The target is a DUF3223 domain-containing protein from Betaproteobacteria.

Target sequence: MGRAISITLGAHLFKIKYDLIRFIREVVDRYQVGDYLNAEDTRFCMTLFESHSNYPDKLAPGVARIQLLIQEKGSRGFQIHKLDGTSGNISWTDCVNNRE

Starting nanobody, numbered sequentially along the chain: QVQLQESGGGLVQAGGSLRLSCAAAGRTASRLDMGWFRQAPGKEREFVGTMDWTGRRTYYADSVKGRFIISRDNAKNTVYLQMNSLKPEDTAVYYCAAFNLKRVAGEENLYWGQGTQVTVSS

All structures and outcomes here come from computer prediction, and real binding may differ.

## Mutant 1: positions 57 and 101

With serine in place of Arg57 in CDR2 and asparagine in place of Leu101 in CDR3, the nanobody is predicted to bind far less strongly than the starting design, our first template. It cannot be placed reliably on the target. Arg57 forms a salt bridge with target Asp57, and Leu101 grazes a largely nonpolar patch around target Leu59 and Pro61. Losing the charge or making that spot polar could each be costly.

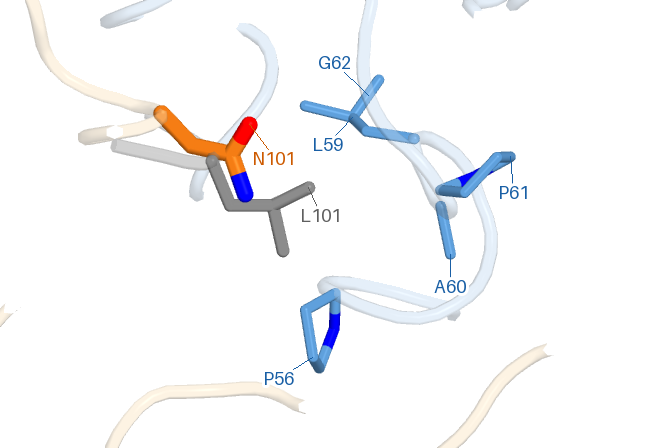
Asparagine in place of Leu101, overlaid on the template's pose near target Pro56, Leu59 and Pro61, with the old side chain gray, the new one orange and target residues blue. Here and below, any dashes link polar atoms that lie close in one sampled model; some don't hold up in repeat predictions, and the text doesn't count them.

## Mutant 2: positions 28 and 101

Versus the template, glycine in place of Thr28 in CDR1 with isoleucine in place of Leu101 binds better in the prediction. Position 28 has no lasting contact either way. Isoleucine stays hydrophobic and skims much the same patch, while framework Phe47 picks up target Leu83. These small changes do not clearly explain the gain. This mutant becomes the template.

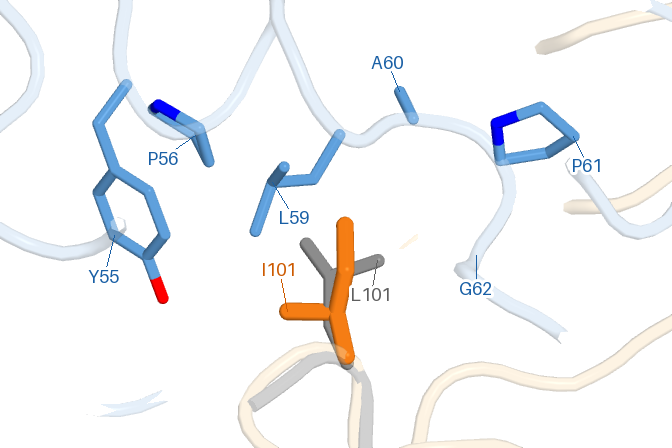
Isoleucine in place of Leu101, beside target Tyr55, Leu59 and Ala60.

## Mutant 3: positions 101 and 102

The computed outcome of phenylalanine in place of Ile101 and serine in place of Lys102 is a large loss. No dependable pose emerges. The ring may be too bulky for isoleucine's spot, and serine may be too short to reach target Glu50, where the lysine rests.

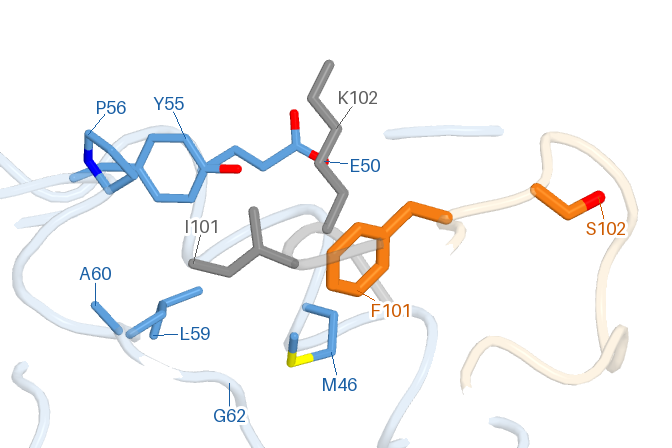
Phenylalanine in place of Ile101 and serine in place of Lys102, overlaid on the template's pose near target Glu50, Tyr55 and Leu59.

## Mutant 4: positions 33 and 99

Phenylalanine in place of Asp33 in CDR1, with tyrosine in place of Phe99 in CDR3, is expected to bind more strongly than the template. Tyrosine keeps the ring against target Leu83, and its hydroxyl allows a hydrogen bond to the backbone of target Pro61. Phe33 brushes that proline, which the aspartate did not, and binder Thr50 meets it too. Further along CDR3, Val104 shifts its contacts and Gly106 gains a backbone hydrogen bond to target Val63. Both substitutions carry forward.

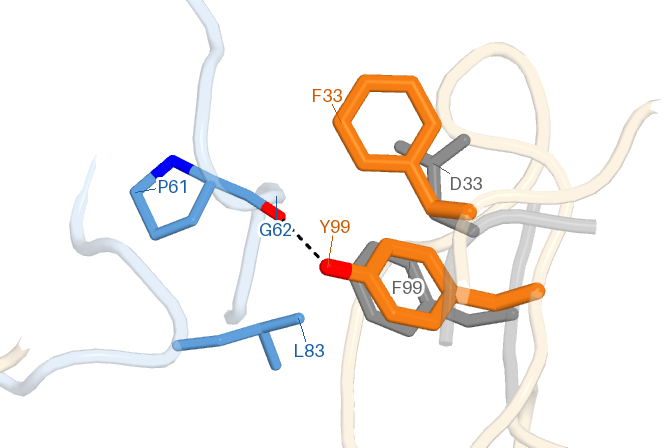
Tyrosine in place of Phe99 and phenylalanine in place of Asp33, with target Pro61, Gly62 and Leu83.

## Mutant 5: positions 59 and 106

Phenylalanine in place of Tyr59 in CDR2, plus threonine in place of Gly106, is modelled as the better binder. Surprisingly, both give up hydrogen bonds: the tyrosine's to target Asp57 and the glycine's to the backbone of target Val63 and Ala64. The ring still covers target Ala60 and Pro61, however, while Phe33 settles against that proline and Ile101 against target Leu59. Closer nonpolar packing may outweigh the lost bonds. This is the new template.

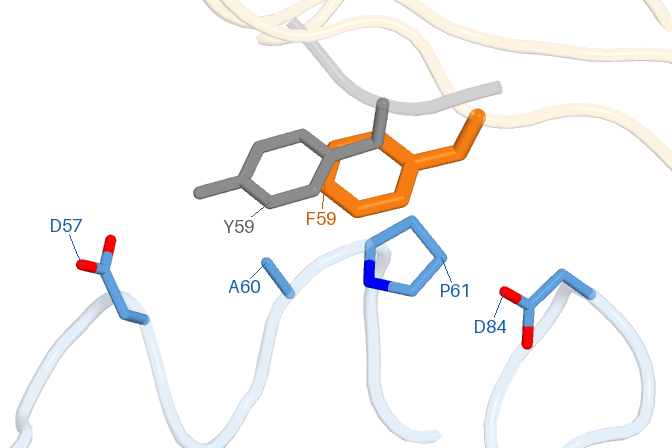
Phenylalanine in place of Tyr59, near target Asp57, Ala60 and Pro61.

## Mutant 6: positions 59 and 99

Valine in place of Phe59 and proline in place of Tyr99 bring a steep predicted drop in binding. The pose becomes uncertain. Both substitutions remove rings that touch target Pro61, and proline can neither supply tyrosine's hydrogen bond nor bend as freely.

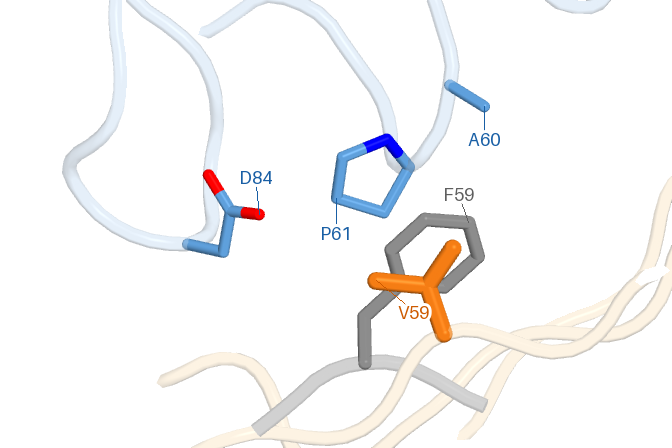
Valine in place of Phe59, with target Ala60, Pro61 and Asp84.

## Mutant 7: positions 57 and 101

It seems from the prediction that tyrosine in place of Arg57, with arginine in place of Ile101, binds far less strongly than the template. No trustworthy complex forms. Tyrosine cannot make the salt bridge to target Asp57, and the new arginine probably brings charge to the nonpolar surface of target Leu59, Ala60 and Gly62.

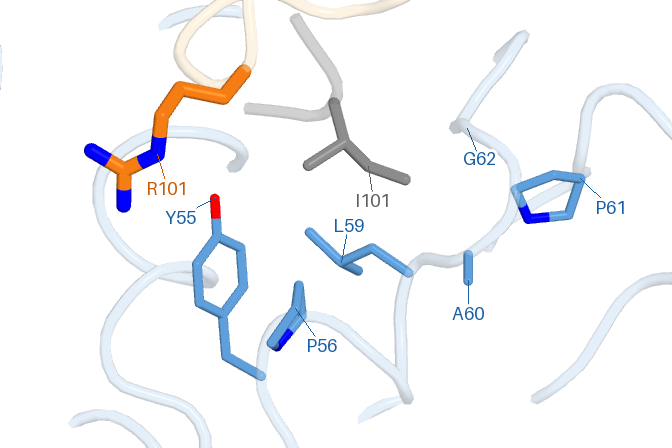
Arginine in place of Ile101, near target Tyr55, Leu59 and Ala60.

## Mutant 8: positions 33, 99 and 102

Versus the template, aspartate in place of Phe33, leucine in place of Tyr99 and glycine in place of Lys102 are computed to bind much worse. The binder's position is unresolved. The mutant strips away the side chain facing target Glu50 and two rings around target Pro61, so the loss cannot be pinned on one site.

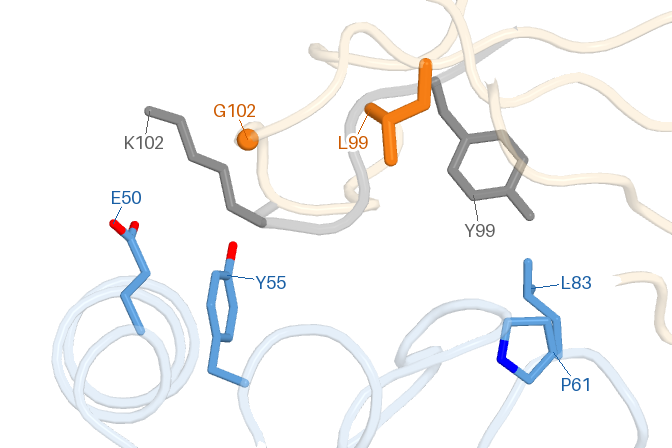
Glycine in place of Lys102 and leucine in place of Tyr99, overlaid on the template's pose near target Glu50, Pro61 and Leu83.

## Mutant 9: positions 99 and 101

The predicted outcome of aspartate in place of Tyr99 and tyrosine in place of Ile101 is a major loss. The nanobody shifts, and neither new residue holds on to the target. Phe33 leaves target Pro61, Lys102 leaves target Glu50, and Val104 moves to target Tyr55, Leu59 and Gly62. The two original side chains appear to help fix the binder's orientation.

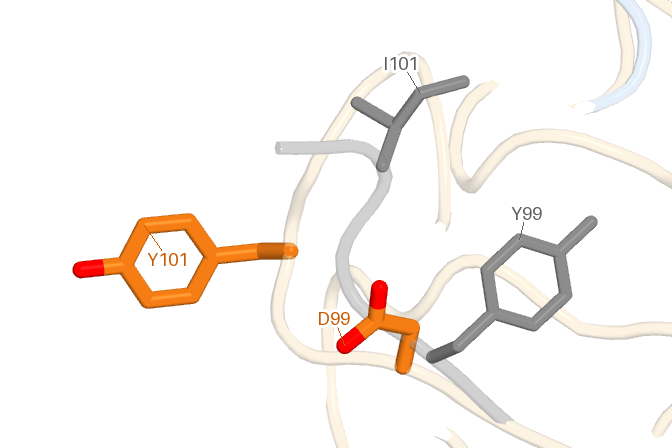
Tyrosine in place of Ile101 and aspartate in place of Tyr99, with the template overlaid on the new pose and no target residue close enough to show.

## Mutant 10: positions 101, 102 and 104

With leucine in place of Ile101, proline in place of Lys102 and alanine in place of Val104, binding is expected to be far weaker. Leucine still fits against its nonpolar patch, and proline touches target Glu50 and Tyr55 but offers no polar partner. Alanine lacks valine's contacts with target Thr42 and Ala64, and binder Ala105 slips from target Leu83 to Met46. The loop seems to sit less well despite touching the target widely.

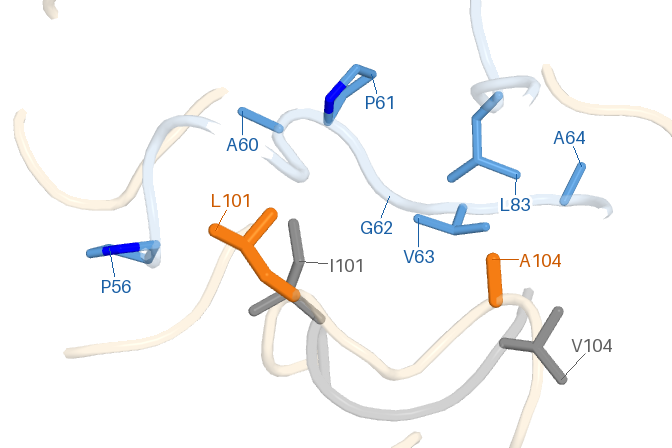
Leucine in place of Ile101 and alanine in place of Val104, with target Pro61, Val63 and Leu83.

## Mutant 11: positions 59 and 104

Leucine in place of Phe59 and methionine in place of Val104 are modelled to bind much worse than the template. No convincing arrangement is found. Both residues stay hydrophobic, which suggests that shape matters: leucine has no flat face for target Pro61, and methionine is longer and floppier than the valine beside target Thr42 and Ala64.

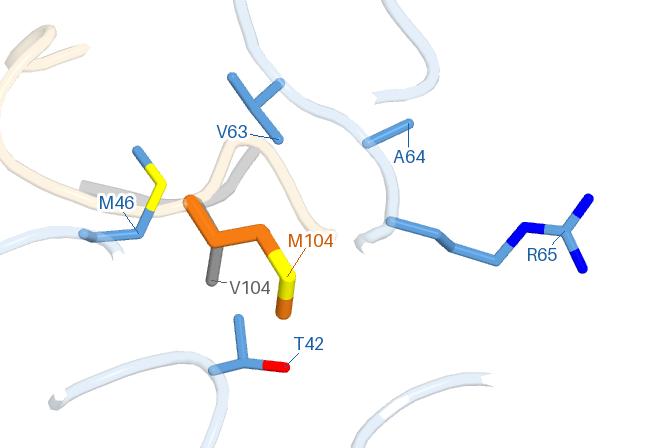
Methionine in place of Val104, near target Thr42, Met46 and Ala64.

## Mutant 12: positions 57, 102 and 104

Tyrosine in place of Arg57, valine in place of Lys102 and glutamine in place of Val104 give a predicted loss in binding. Glutamine keeps touching target Thr42 and adds a hydrogen bond to the backbone of target Ala64, while valine lies against target Glu50 and Tyr55. But the salt bridge disappears and Phe33 lets go of target Pro61, which may cost more than the new bond repays.

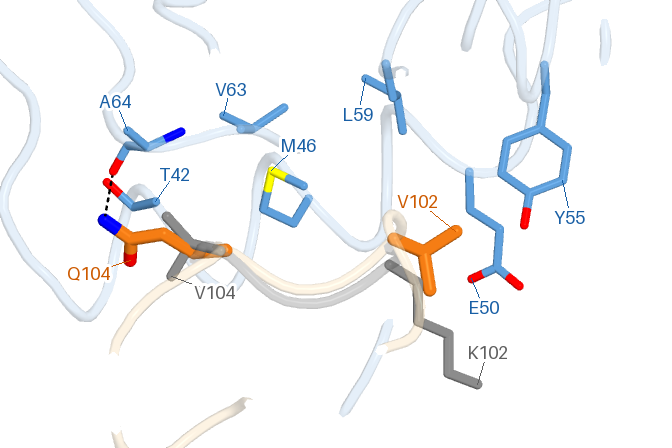
Glutamine in place of Val104 and valine in place of Lys102, with target Thr42, Glu50, Tyr55 and Ala64.

## Mutant 13: positions 99 and 104

The variant with serine in place of Tyr99 and tyrosine in place of Val104 seems, by prediction, to bind far less strongly. Its placement is unreliable. Serine has a hydroxyl but probably lacks the reach to span target Pro61 and Leu83, and a large ring may crowd valine's site.

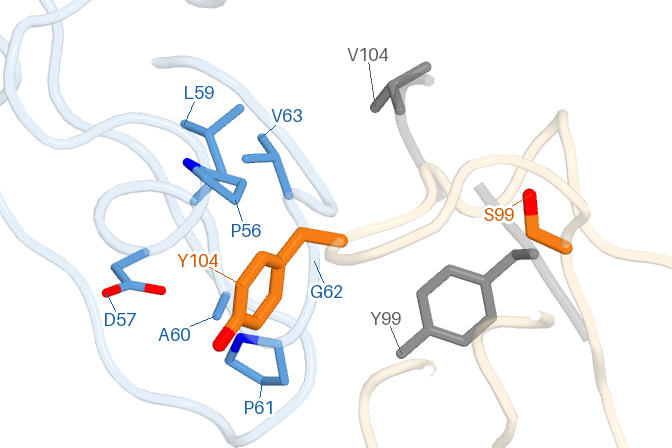
Tyrosine in place of Val104 and serine in place of Tyr99, overlaid on the template's pose near target Leu59, Pro61 and Val63.

## Mutant 14: positions 33, 50 and 102

Versus the template, leucine in place of Phe33, alanine in place of Thr50 in CDR2 and phenylalanine in place of Lys102 are computed to bind far worse. No pose can be trusted. The first two substitutions shrink side chains around target Pro61, and the third swaps a positive charge for a greasy ring near the acidic target Glu50.

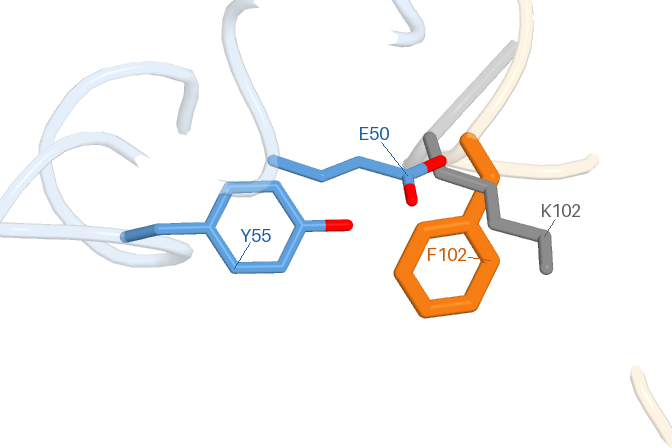
Phenylalanine in place of Lys102, beside target Glu50 and Tyr55.

## Mutant 15: positions 57 and 102

The expected outcome of threonine in place of Arg57 and valine in place of Lys102 is a large loss. Valine nestles against target Met46, Glu50 and Tyr55, but threonine makes no stable contact, so the salt bridge is gone. Phe33 again leaves target Pro61, and Val104 leaves target Thr42 and Ala64. This resembles mutant 12, hinting that nonpolar contact at 102 cannot make up for the missing charges.

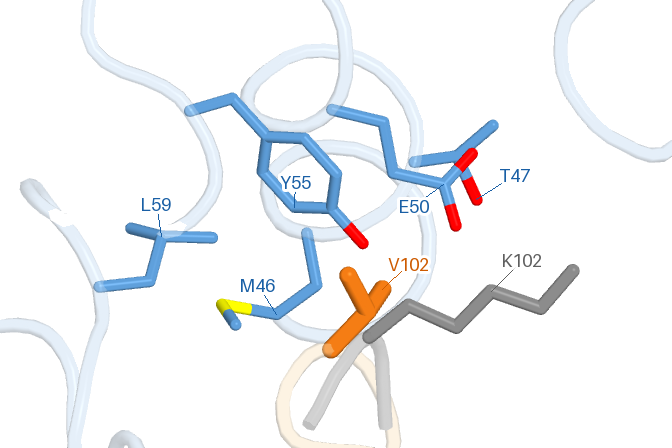
Valine in place of Lys102, with target Met46, Glu50 and Tyr55.

## Mutant 16: positions 58, 102 and 110

Alanine in place of Thr58, asparagine in place of Lys102 and methionine in place of Leu110 are predicted to bind more strongly than the template. Asparagine forms a hydrogen bond with target Glu50, which lysine only leaned on. Binder Trp53 gains target Pro56, and Ile101 trades target Ala60 and Gly62 for Tyr55. Ala58 in CDR2 stays off the target, and Met110 in CDR3 just brushes target Leu83. The new bond is a plausible cause, though untested alone. All three substitutions join the template.

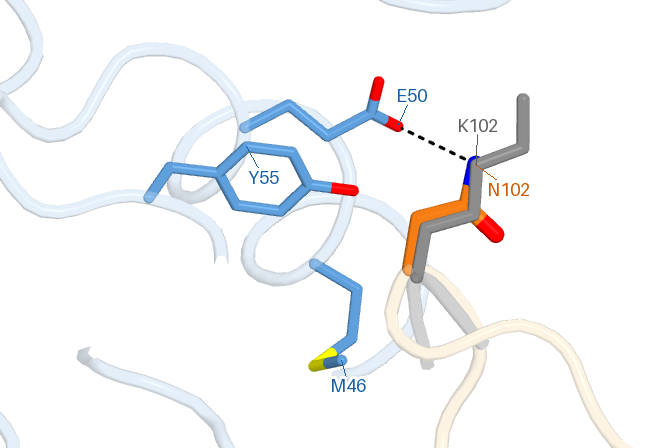
Asparagine in place of Lys102, with target Met46, Glu50 and Tyr55.

## Mutant 17: positions 101 and 102

Proline in place of Ile101 with tyrosine in place of Asn102 binds much worse in the model. Proline only grazes target Met46 and Leu59, where isoleucine sat firmly against target Tyr55, Leu59 and Pro61. Tyrosine spreads over target Glu50, Tyr55 and Pro56 but loses the hydrogen bond, so broader contact apparently does not compensate.

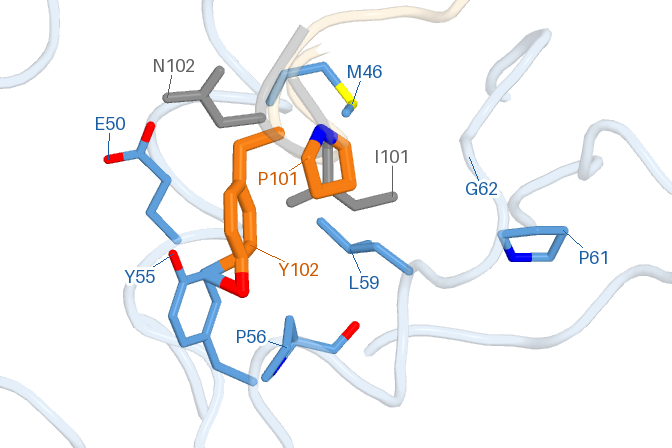
Tyrosine in place of Asn102 and proline in place of Ile101, near target Glu50, Tyr55 and Leu59.

## Mutant 18: positions 33 and 59

Aspartate in place of Phe33 and tyrosine in place of Phe59, both starting residues, result in a predicted loss. Tyrosine covers target Ala60 and Pro61 as phenylalanine does, without recovering its old hydrogen bond. Aspartate abandons those same residues, and Trp53 loses target Pro56. The contacts point to position 33 as the likelier cause.

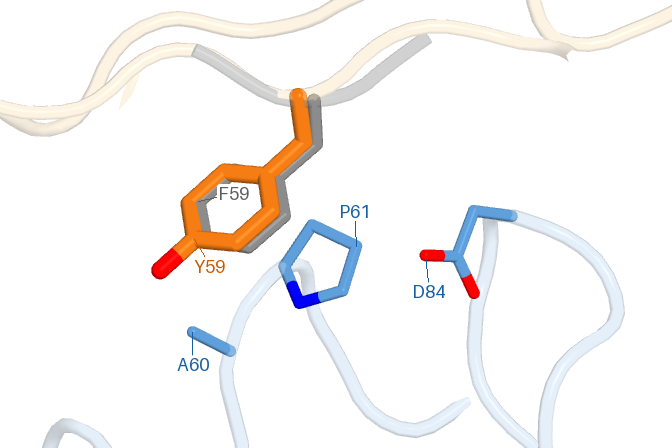
Tyrosine in place of Phe59, with target Ala60, Pro61 and Asp84.

## The final design

The best design is mutant 16, predicted to bind far better than the start, with a confidently modelled interface. It combines the substitutions of mutants 2, 4, 5 and 16.

Final sequence: QVQLQESGGGLVQAGGSLRLSCAAAGRGASRLFMGWFRQAPGKEREFVGTMDWTGRRAFYADSVKGRFIISRDNAKNTVYLQMNSLKPEDTAVYYCAAYNINRVATEENMYWGQGTQVTVSS

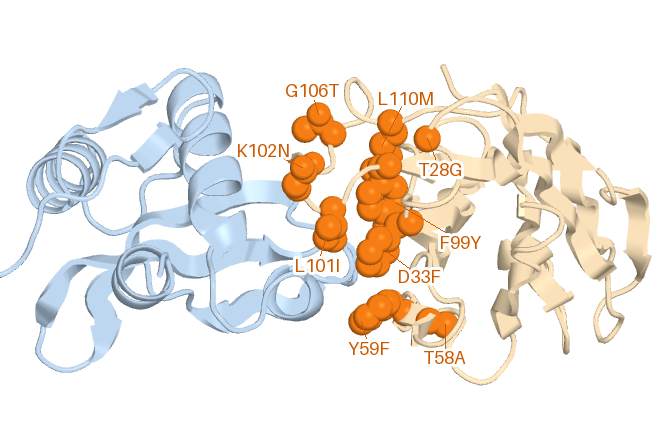
The final complex, with the target pale blue, the binder pale orange and side chains that differ from the start as orange spheres.

## What this target wants

The predictions favor aromatic rings around the target's Ala60–Pro61 loop. Binder Phe33 and Phe59 cover it, helped by Thr50, while Tyr99 hydrogen-bonds to its backbone and reaches target Leu83. Framework Phe37 and Phe47 also meet that leucine, and Trp53 rests on target Pro56.

The target's acidic residues are best met by polar partners: binder Arg57 for a salt bridge with Asp57, and binder Asn102 for a hydrogen bond with Glu50. Elsewhere in CDR3, the predictions prefer compact, branched hydrophobic side chains, with Ile101 against target Tyr55 and Leu59, and Val104 against target Thr42 and Ala64. Binder Ala105 adds a backbone hydrogen bond to target Val63.

Substitutions were always tested in combination, so the warnings are inferences. The predictions argue against removing Arg57 or the rings at 33, 59 and 99, against aromatic, polar or proline residues at 101, against nonpolar residues at 102, and against resizing Val104.